The target is a helix-turn-helix domain-containing protein from Lactobacillaceae.

Target sequence, possibly a single domain: MDDAEKYLRTRSQQDPEFASDYKQAKLNQQLGYAVWQLRNDMGLSVKDFAVKIGQTEQEVSAMEDGSKELTVKELAQIAEKTQRKINFQFS

Starting nanobody, numbered sequentially along the chain: QVQLQESGGGLVQAGGSLRLSCKASGISFKIFIITWYRQAPGKERELVALILSNGRAETVDSVKGRFTISRDNVQNTVYLEMNNLKPEDTAVYYCNALLFYGGLKYWGQGTQVTVSS

Folding the sequences together gives this model.
């Protein structure tokens, strides 16, 4: 386990507010990475993808870098505009 | 190509201040957890501070109140502001970028910080 990962795990056990922030940041990164993968699988630039899904380049960049908290509605709109299906599950 | 470049190290008197920078090319720091480590001669490398992608900053107890980590996503740079430096802070300081879900990890070359008494 990486030293940073050990620190983050220990810190999360000690501080519920930190744990919540960390979990949210991690989820935002996962969703952003999924959007990034979709765009790259389609071979599109940030600009062209933004046009395709009806968003600004700034909004797409924020999705991909994890700084934006994506809603289910936004994910559904991305899927519709790109002819893809969404699957998710609780584990 | 991904490169992390640390800068801002040097020789400083005890009680002084330094500001370290870690500038990235080839990746966007926004999605990474950025960590500062240090390694003193004959010692194991130790974590000093980190900053989450959402901006949440953390420092270890030994430097709490003296060191501050921050990020500037426009400049793609992370900073470590070091105040009230002590001789025991003498070390090579390394910047590290970590992406959890991809397992990607990048290291900088290190920058020497020397604190004289």
């Amino acid at each position: 386990m990486d030293d940073a990962e050990k620190y983050l795990r220990t810190r999360s056990q000690q501080d519920p507010e930190f744990a919540s922030d960390y979990k949210q940041a991690k989820l935002n990164q996962q969703l952003g990475y999924a959007v990034w993968q979709l765009r790259n699988d389609m071979g599109l630039s940030v600009k062209d993808f933004a046009v395709k899904i009806g968003q600004t380049e700034q909004e797409v960049s924020a999705m991909e870098d994890g700084s934006k908290e994506l809603t289910v509605k936004e994910l559904a709109q991305i899927a519709e505009k790109t002819q893809r299906k969404i699957n998710f599950q609780f584990s | 190509q991904v490169q992390l470049q640390e800068s801002g190290g040097g020789l400083v008197q005890a009680g002084g201040s330094l500001r370290l920078s870690c500038k990235a090319s080839g990746i966007s720091f926004k999605i990474f957890i950025i960590t500062w480590y240090r390694q003193a001669p004959g010692k194991e490398r130790e974590l000093v501070a980190l900053i989450l992608s959402n901006g949440r900053a953390e420092t270890v107890d030994s430097v709490k109140g003296r060191f501050t980590i921050s990020r500037d996503n426009v400049q793609n740079t992370v900073y470590l502001e070091m105040n009230n430096l002590k001789p025991e802070d003498t070390a090579v300081y390394y910047c590290n970028a970590l992406l959890f879900y991809g397992g990607l990890k990048y290291w900088g070359q290190g920058t020497q910080v020397t604190v004289s008494s």

Every structure and binding effect here is a computer prediction, not a measurement.

## Trial 1

How does the starting nanobody respond to L52->D + Y101->R, in its CDR2 and CDR3 loops?

Predicted binding is weaker, so the starting design remains the parent, meaning the best design so far. Charges replace a hydrophobic and an aromatic side chain, which could be costly if either is buried. Neither design can be placed reliably on the target, so no contacts explain the result.

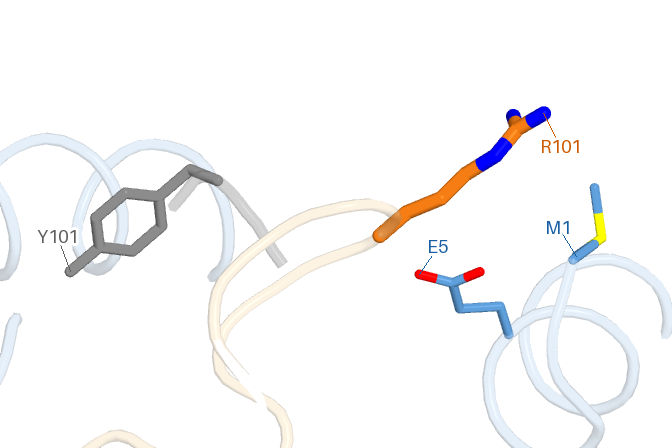
Y101->R near target M1 and E5, with the parent overlaid on the new pose, the old side chain gray, the new one orange and target residues blue. Throughout, dashed lines are the polar contacts of just the one model drawn; the text follows the consensus of the predictions, so the two can differ.

## Trial 2

What follows from L52->S + R56->Q, both in CDR2?

The variant scores below the parent and is dropped. Serine removes hydrophobic surface and glutamine removes a positive charge. Both trials so far replace binder L52 with something polar, hinting that the leucine matters, but the poses are uncertain and neither trial isolates it.

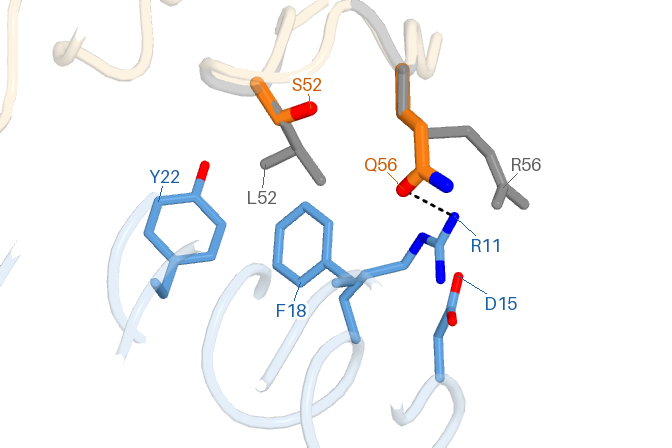
L52->S + R56->Q with target R11, D15, F18 and Y22, parent overlaid.

## Trial 3

Does L50->R + Y101->W change the prediction?

Yes, the pair is inferior by the score and is discarded. CDR2 gains a charge and CDR3 a larger ring, but without a dependable pose their effects cannot be traced.

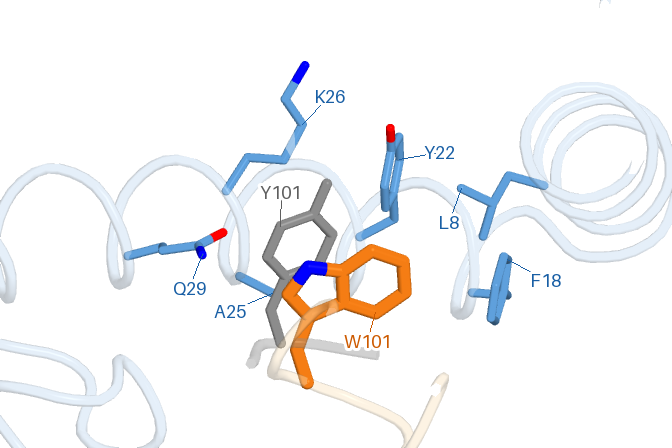
Y101->W with target L8, F18, Y22, A25, K26 and Q29, parent overlaid.

## Trial 4

How does N54->D + Y101->F compare with the parent?

It scores about level, and the parent stays. Unlike the parent, this variant has a definite pose: D54 in CDR2 rests against target S67, while F101, lacking tyrosine's hydroxyl, lies against target Q30 and Y33. These contacts bring no clear advantage.

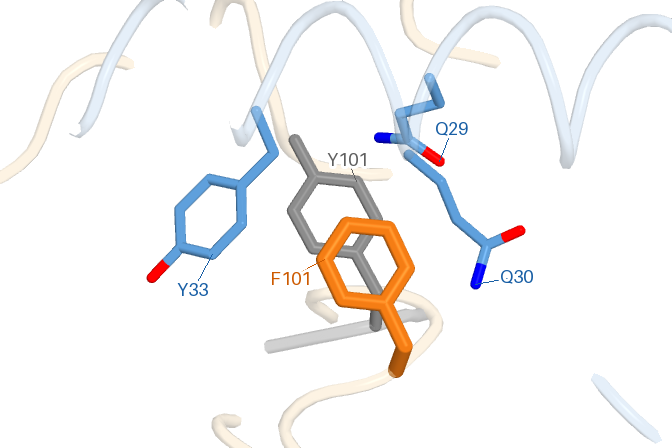
Y101->F beside target Q29, Q30 and Y33.

## Trial 5

What happens when S53->H + R56->Y puts rings into CDR2?

Predicted binding is essentially unchanged, and neither mutation is kept. The loop gains bulk and loses arginine's charge, but its placement on the target remains unresolved.

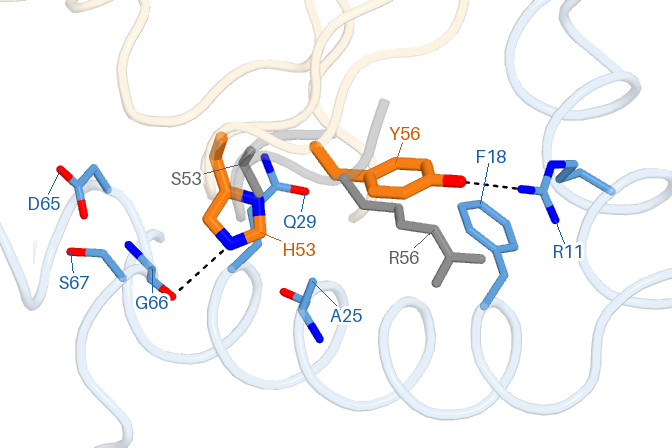
S53->H + R56->Y with target R11, F18, A25, Q29 and D65.

## Trial 6

What does L50->R do alone?

It scores below the parent and is rejected. This CDR2 mutation could therefore account for the decline in trial 3 without the tryptophan. Position 50 plausibly prefers a hydrophobic side chain to a charged one, although no reliable pose shows why.

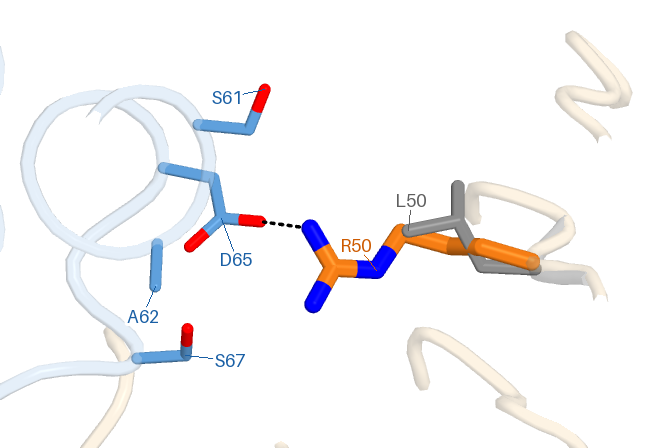
L50->R with target S61, A62, D65 and S67, parent overlaid.

## Trial 7

And what does Y101->R do alone?

The result is roughly a tie, so tyrosine stays. The arginine in CDR3 only grazes target Y33, which may be why its charge is tolerated. By inference, L52->D is the likelier cause of the decline in trial 1.

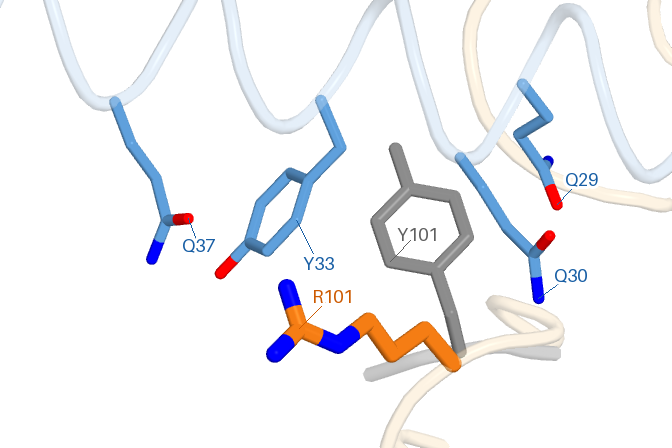
Y101->R beside target Q29, Q30, Y33 and Q37.

## Trial 8

Where does K30->H + Y101->I rank?

It is on a par with the parent and is not adopted. H30 in CDR1 touches target D65, and the branched, nonpolar I101 meets target E5 and Y22. Position 101 has different neighbors than in trial 4, suggesting that the binding arrangement is unsettled.

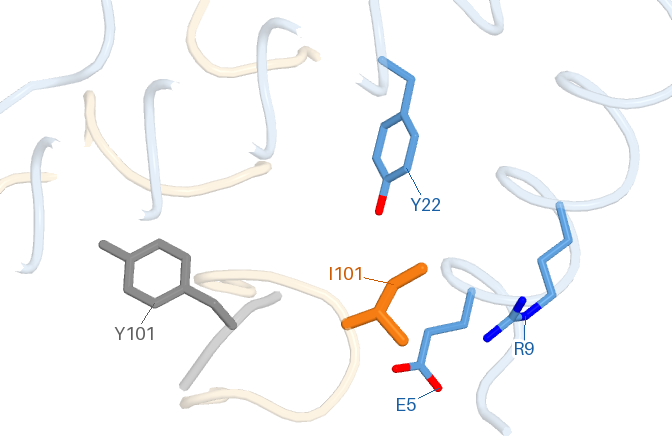
Y101->I with target E5, R9 and Y22, parent overlaid.

## Trial 9

Does I31->L, which moves a side-chain branch in CDR1, matter?

Predicted binding hardly moves, and isoleucine stays. The two residues are similar in size and hydrophobicity, and neither design offers trustworthy contacts to compare.

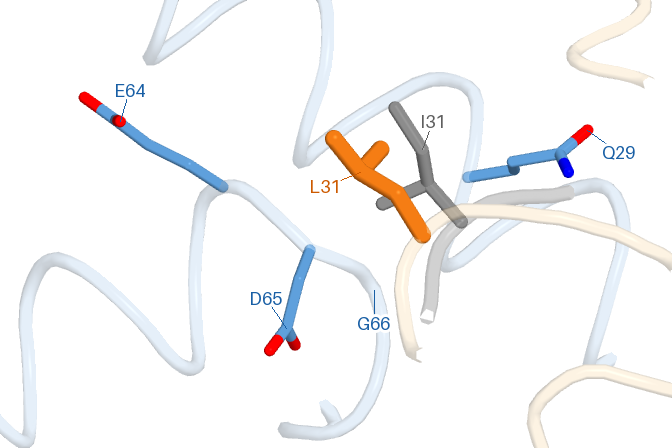
I31->L near target Q29, E64, D65 and G66.

## Trial 10

What about a charge at the same position, with I31->R?

This also scores about even, leaving the parent in place. The pose remains uncertain, but tolerance of both leucine and arginine suggests that this side chain matters little in the starting design.

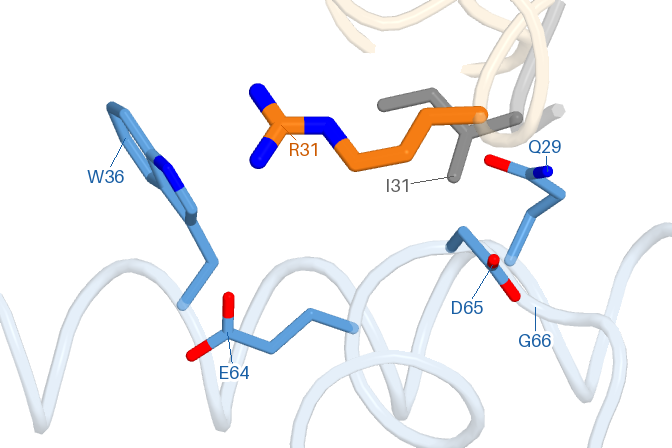
I31->R near target Q29, W36, E64, D65 and G66.

## Trial 11

How does I33->L + L104->A fare?

It scores above the parent and takes its place. The model now settles on a pose, in which L33 in CDR1 lightly brushes target A4 and L8, while A104 in CDR3 has no consistent target contact. Such sparse contacts do not explain the gain. Altered branching or reduced bulk may help the loops settle, but neither mutation can be credited alone.

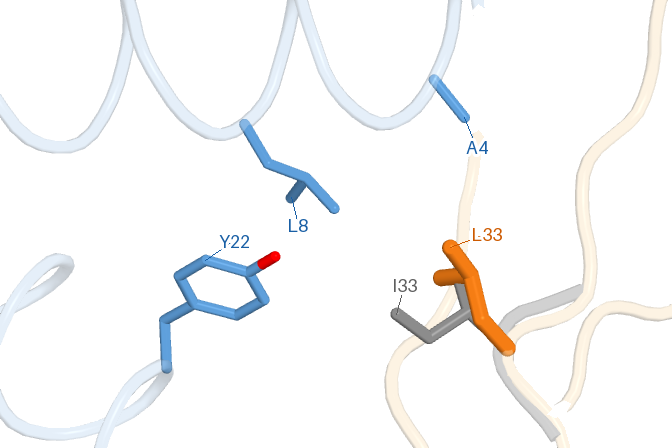
I33->L beside target A4, L8 and Y22.

## Trial 12

What is the effect of F100->L in CDR3?

Predicted binding is stronger, making this the parent. The phenylalanine lies against target L8, Y22 and Q29, whereas leucine meets Y22 and K26 and retains the backbone hydrogen bond to Q29. Binder Y101 adds its own backbone bond to target Q29.

Elsewhere, binder Y37 loses a hydrogen bond to target D2, and binder L52 and N54 lose packing with target L8 and A25, respectively. The smaller hydrophobic residue may seat CDR3 well enough to outweigh these losses.

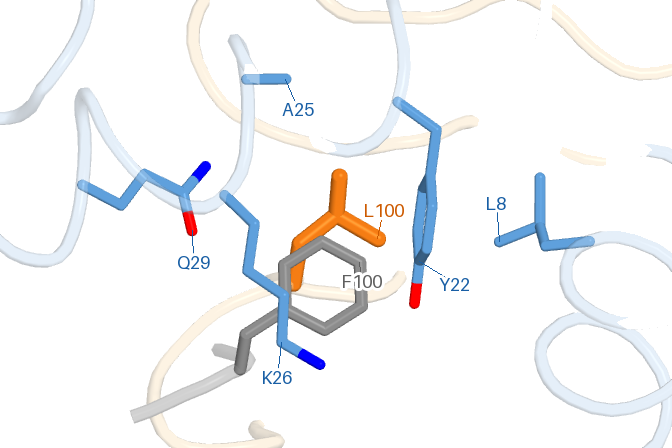
F100->L among target L8, Y22, A25, K26 and Q29.

## Trial 13

What comes of removing two charges with K30->S + E58->W?

The variant is inferior by the score and is set aside. In CDR1, position 30 shifts from target S67 to D65. In CDR2, tryptophan lies against target Y7 and F18 but cannot replace glutamate's salt bridge to target R11. Binder R56 also leaves target F18, while escaping the like charge of R11. The lost salt bridge is a plausible cause, though it is not isolated.

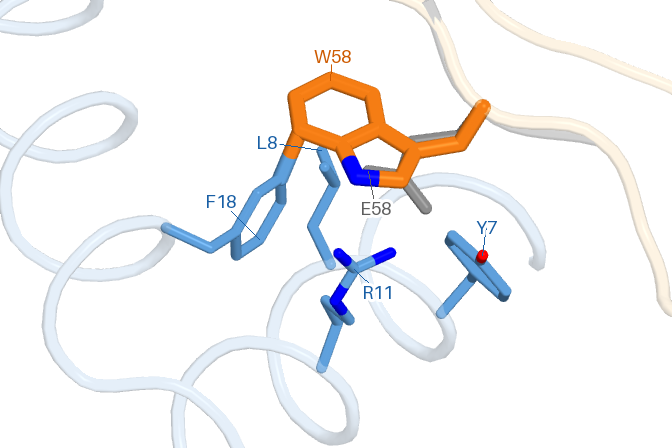
E58->W with target Y7, L8, R11 and F18, parent overlaid.

## Trial 14

How does the design respond to F29->S in CDR1?

Predicted binding is far stronger, and the variant becomes the parent. Phenylalanine here has no stable target contact, while serine nestles against target D65 and makes a backbone hydrogen bond to target Q29. Binder K30 now reaches target Y33 and W36, and binder F32 reaches target Y22.

In exchange, binder I31 gives up its backbone bond to target Q29 and its contact with D65, and binder Y37 leaves target D3. Removing a bulky, unengaged ring probably lets CDR1 fit the target more closely.

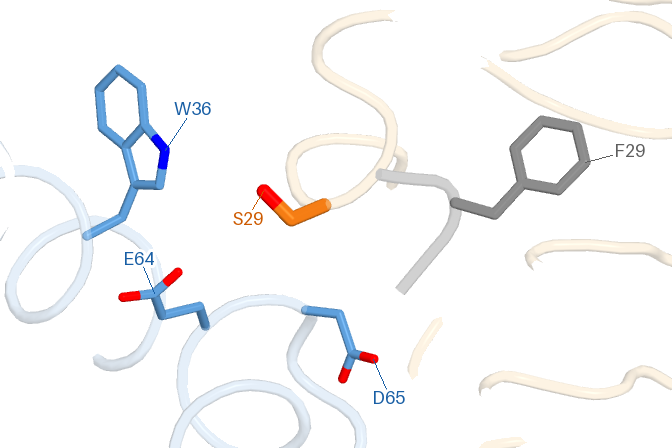
F29->S with target W36, E64 and D65, parent overlaid.

## Trial 15

What do the acidic mutations S29->E + L100->D bring?

They score below the parent and are dropped. E29 touches target W36 but lacks serine's backbone bond to target Q29 and contact with D65. D100 only skims target Q29, where leucine covers K26 and Q29, and binder L52 loses target A25. Repulsion near target E64 and D65, lost hydrophobic packing, or both could be responsible.

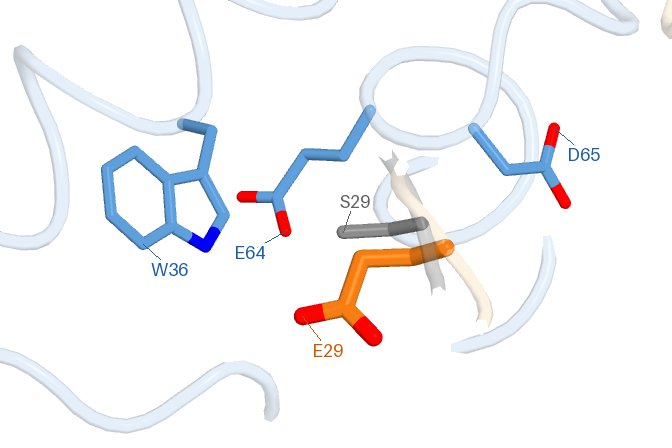
S29->E near target W36, E64 and D65.

## Trial 16

Does Y101->F + K105->R in CDR3 shift the ranking?

No, predicted binding is much the same, and the parent stands. Phenylalanine keeps tyrosine's contacts with target Q30 and Y33 and adds Q29, while binder I31 regains its backbone bond to target Q29. Arginine forms the same salt bridges as lysine, to target D2 and E5. Preserving the ring and the charge appears to preserve their roles.

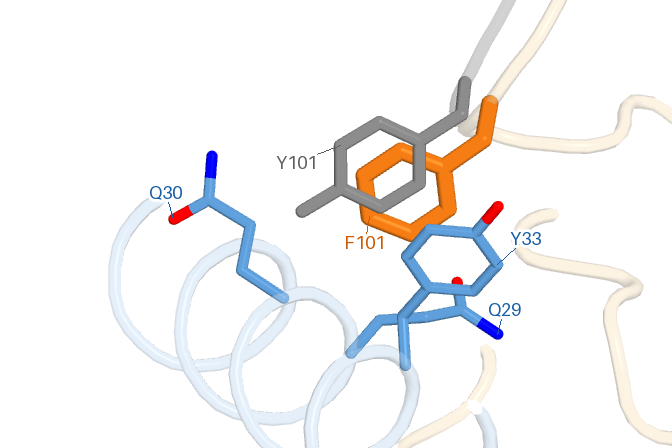
Y101->F against target Q29, Q30 and Y33.

## Trial 17

How does L100->R compare with the parent?

Predicted binding is weaker, so leucine stays. Arginine lies along target Q29 and Y33 instead of K26 and Q29. Binder Y101 moves from target Q30 to K26, the backbone bond to target Q29 passes from binder S29 to L99, and binder L52 loses target A25. Together with trial 15, this suggests that position 100 suits nonpolar packing better than a charge of either sign.

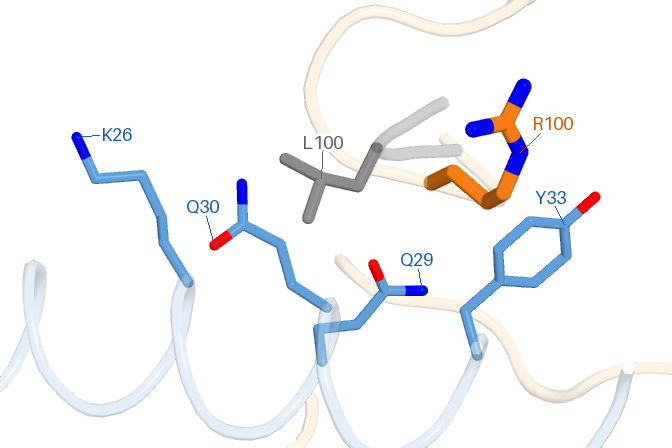
L100->R among target K26, Q29, Q30 and Y33.

## Trial 18

What results from S53->H + E58->V in CDR2?

The pair scores far below the parent and is rejected. Histidine keeps serine's hydrogen bond to target Q29, adds one to the backbone of A25, and presses against A25, Q29 and G66. Valine still touches target Y7 but forfeits glutamate's hydrogen bond to it, the salt bridge to R11 and packing with F18.

Binder S29, K30 and F32 also lose contacts, while I31, L33 and L100 gain some. Since both trials that replace E58 score lower, its loss is the leading suspect, although the larger histidine may also disturb CDR1.

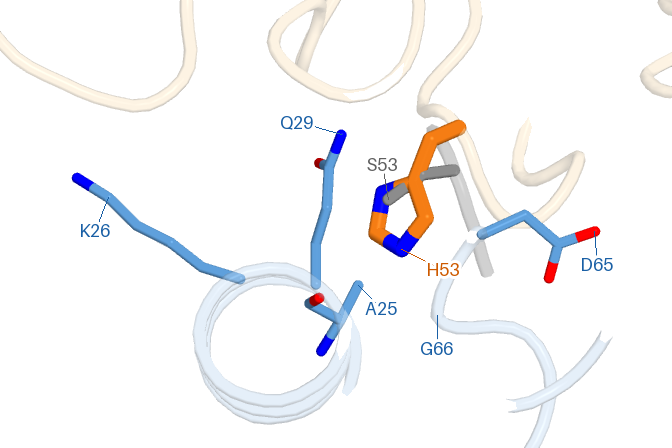
S53->H among target A25, K26, Q29, D65 and G66.

## Trial 19

Where does K30->R + L100->F leave the design?

It is superior by the score, and both mutations are kept. R30 in CDR1 retains target Y33 and trades contact with W36 for a hydrogen bond to the backbone of E64. F100 in CDR3 extends leucine's coverage of target K26 and Q29 to Q30, which binder Y101 releases. Binder L33 gains target L8, binder N54 bonds to the backbone of target D21, and the backbone bond to target Q29 moves from binder S29 to I31.

Leucine outscores phenylalanine in trial 12, so either arginine supplies this gain or the altered CDR1 changes what fits at position 100. The pair cannot distinguish these explanations.

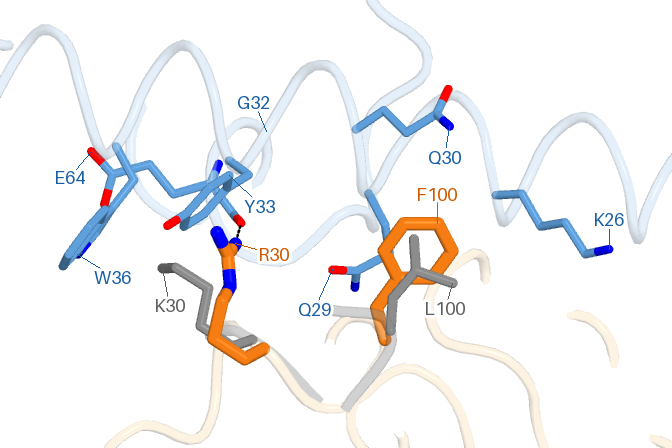
K30->R + L100->F with target K26, Q29, Q30, Y33, W36 and E64.

## What this target wants

The best design overall comes from trial 19 and scores far above the start, with a confidently predicted interface. It carries F29->S + K30->R + I33->L + L104->A, with position 100 back at phenylalanine.

Final sequence: QVQLQESGGGLVQAGGSLRLSCKASGISSRIFLITWYRQAPGKERELVALILSNGRAETVDSVKGRFTISRDNVQNTVYLEMNNLKPEDTAVYYCNALLFYGGAKYWGQGTQVTVSS

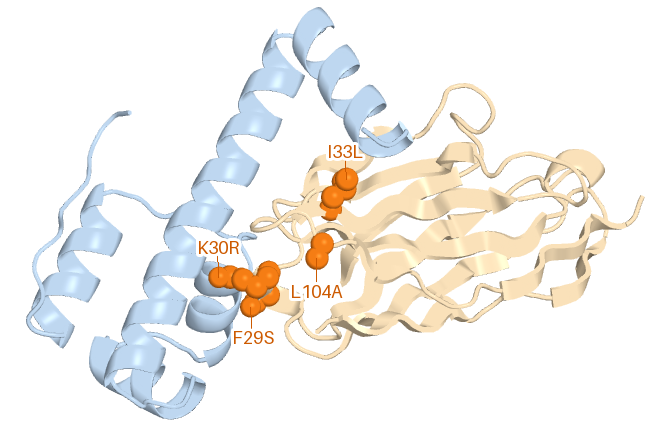
The final complex, with the target pale blue, the binder pale orange and side chains that differ from the start as orange spheres.

The predictions favor hydrophobic cover for the target's helices. Binder L33, L47 and L50 cover the patch formed by target Y7 and L8, while binder F32, L52 and F100 span target Y22, A25, K26, Q29 and Q30. Position 100 suits leucine or phenylalanine, depending on context. Binder position 101, beside target Y33, appears more tolerant.

They also favor matched polar partners around that core. Binder E58 pairs with target R11 and Y7, a positive residue at 105 with target D2 and E5, and binder R56 with target D21, despite the nearby like charge of R11. Target Q29 makes hydrogen bonds with binder S53 and the I31 backbone. In CDR1, a small serine at 29 beside target D65 gives the largest single predicted gain, and a long, basic side chain at 30 reaches target Y33.

The predictions argue against arginine at binder positions 50 and 100, and against phenylalanine at 29. Less firmly, because the mutations come in pairs, they disfavor polar residues at 52, acids at 29 and 100, and replacing E58 with a hydrophobic residue.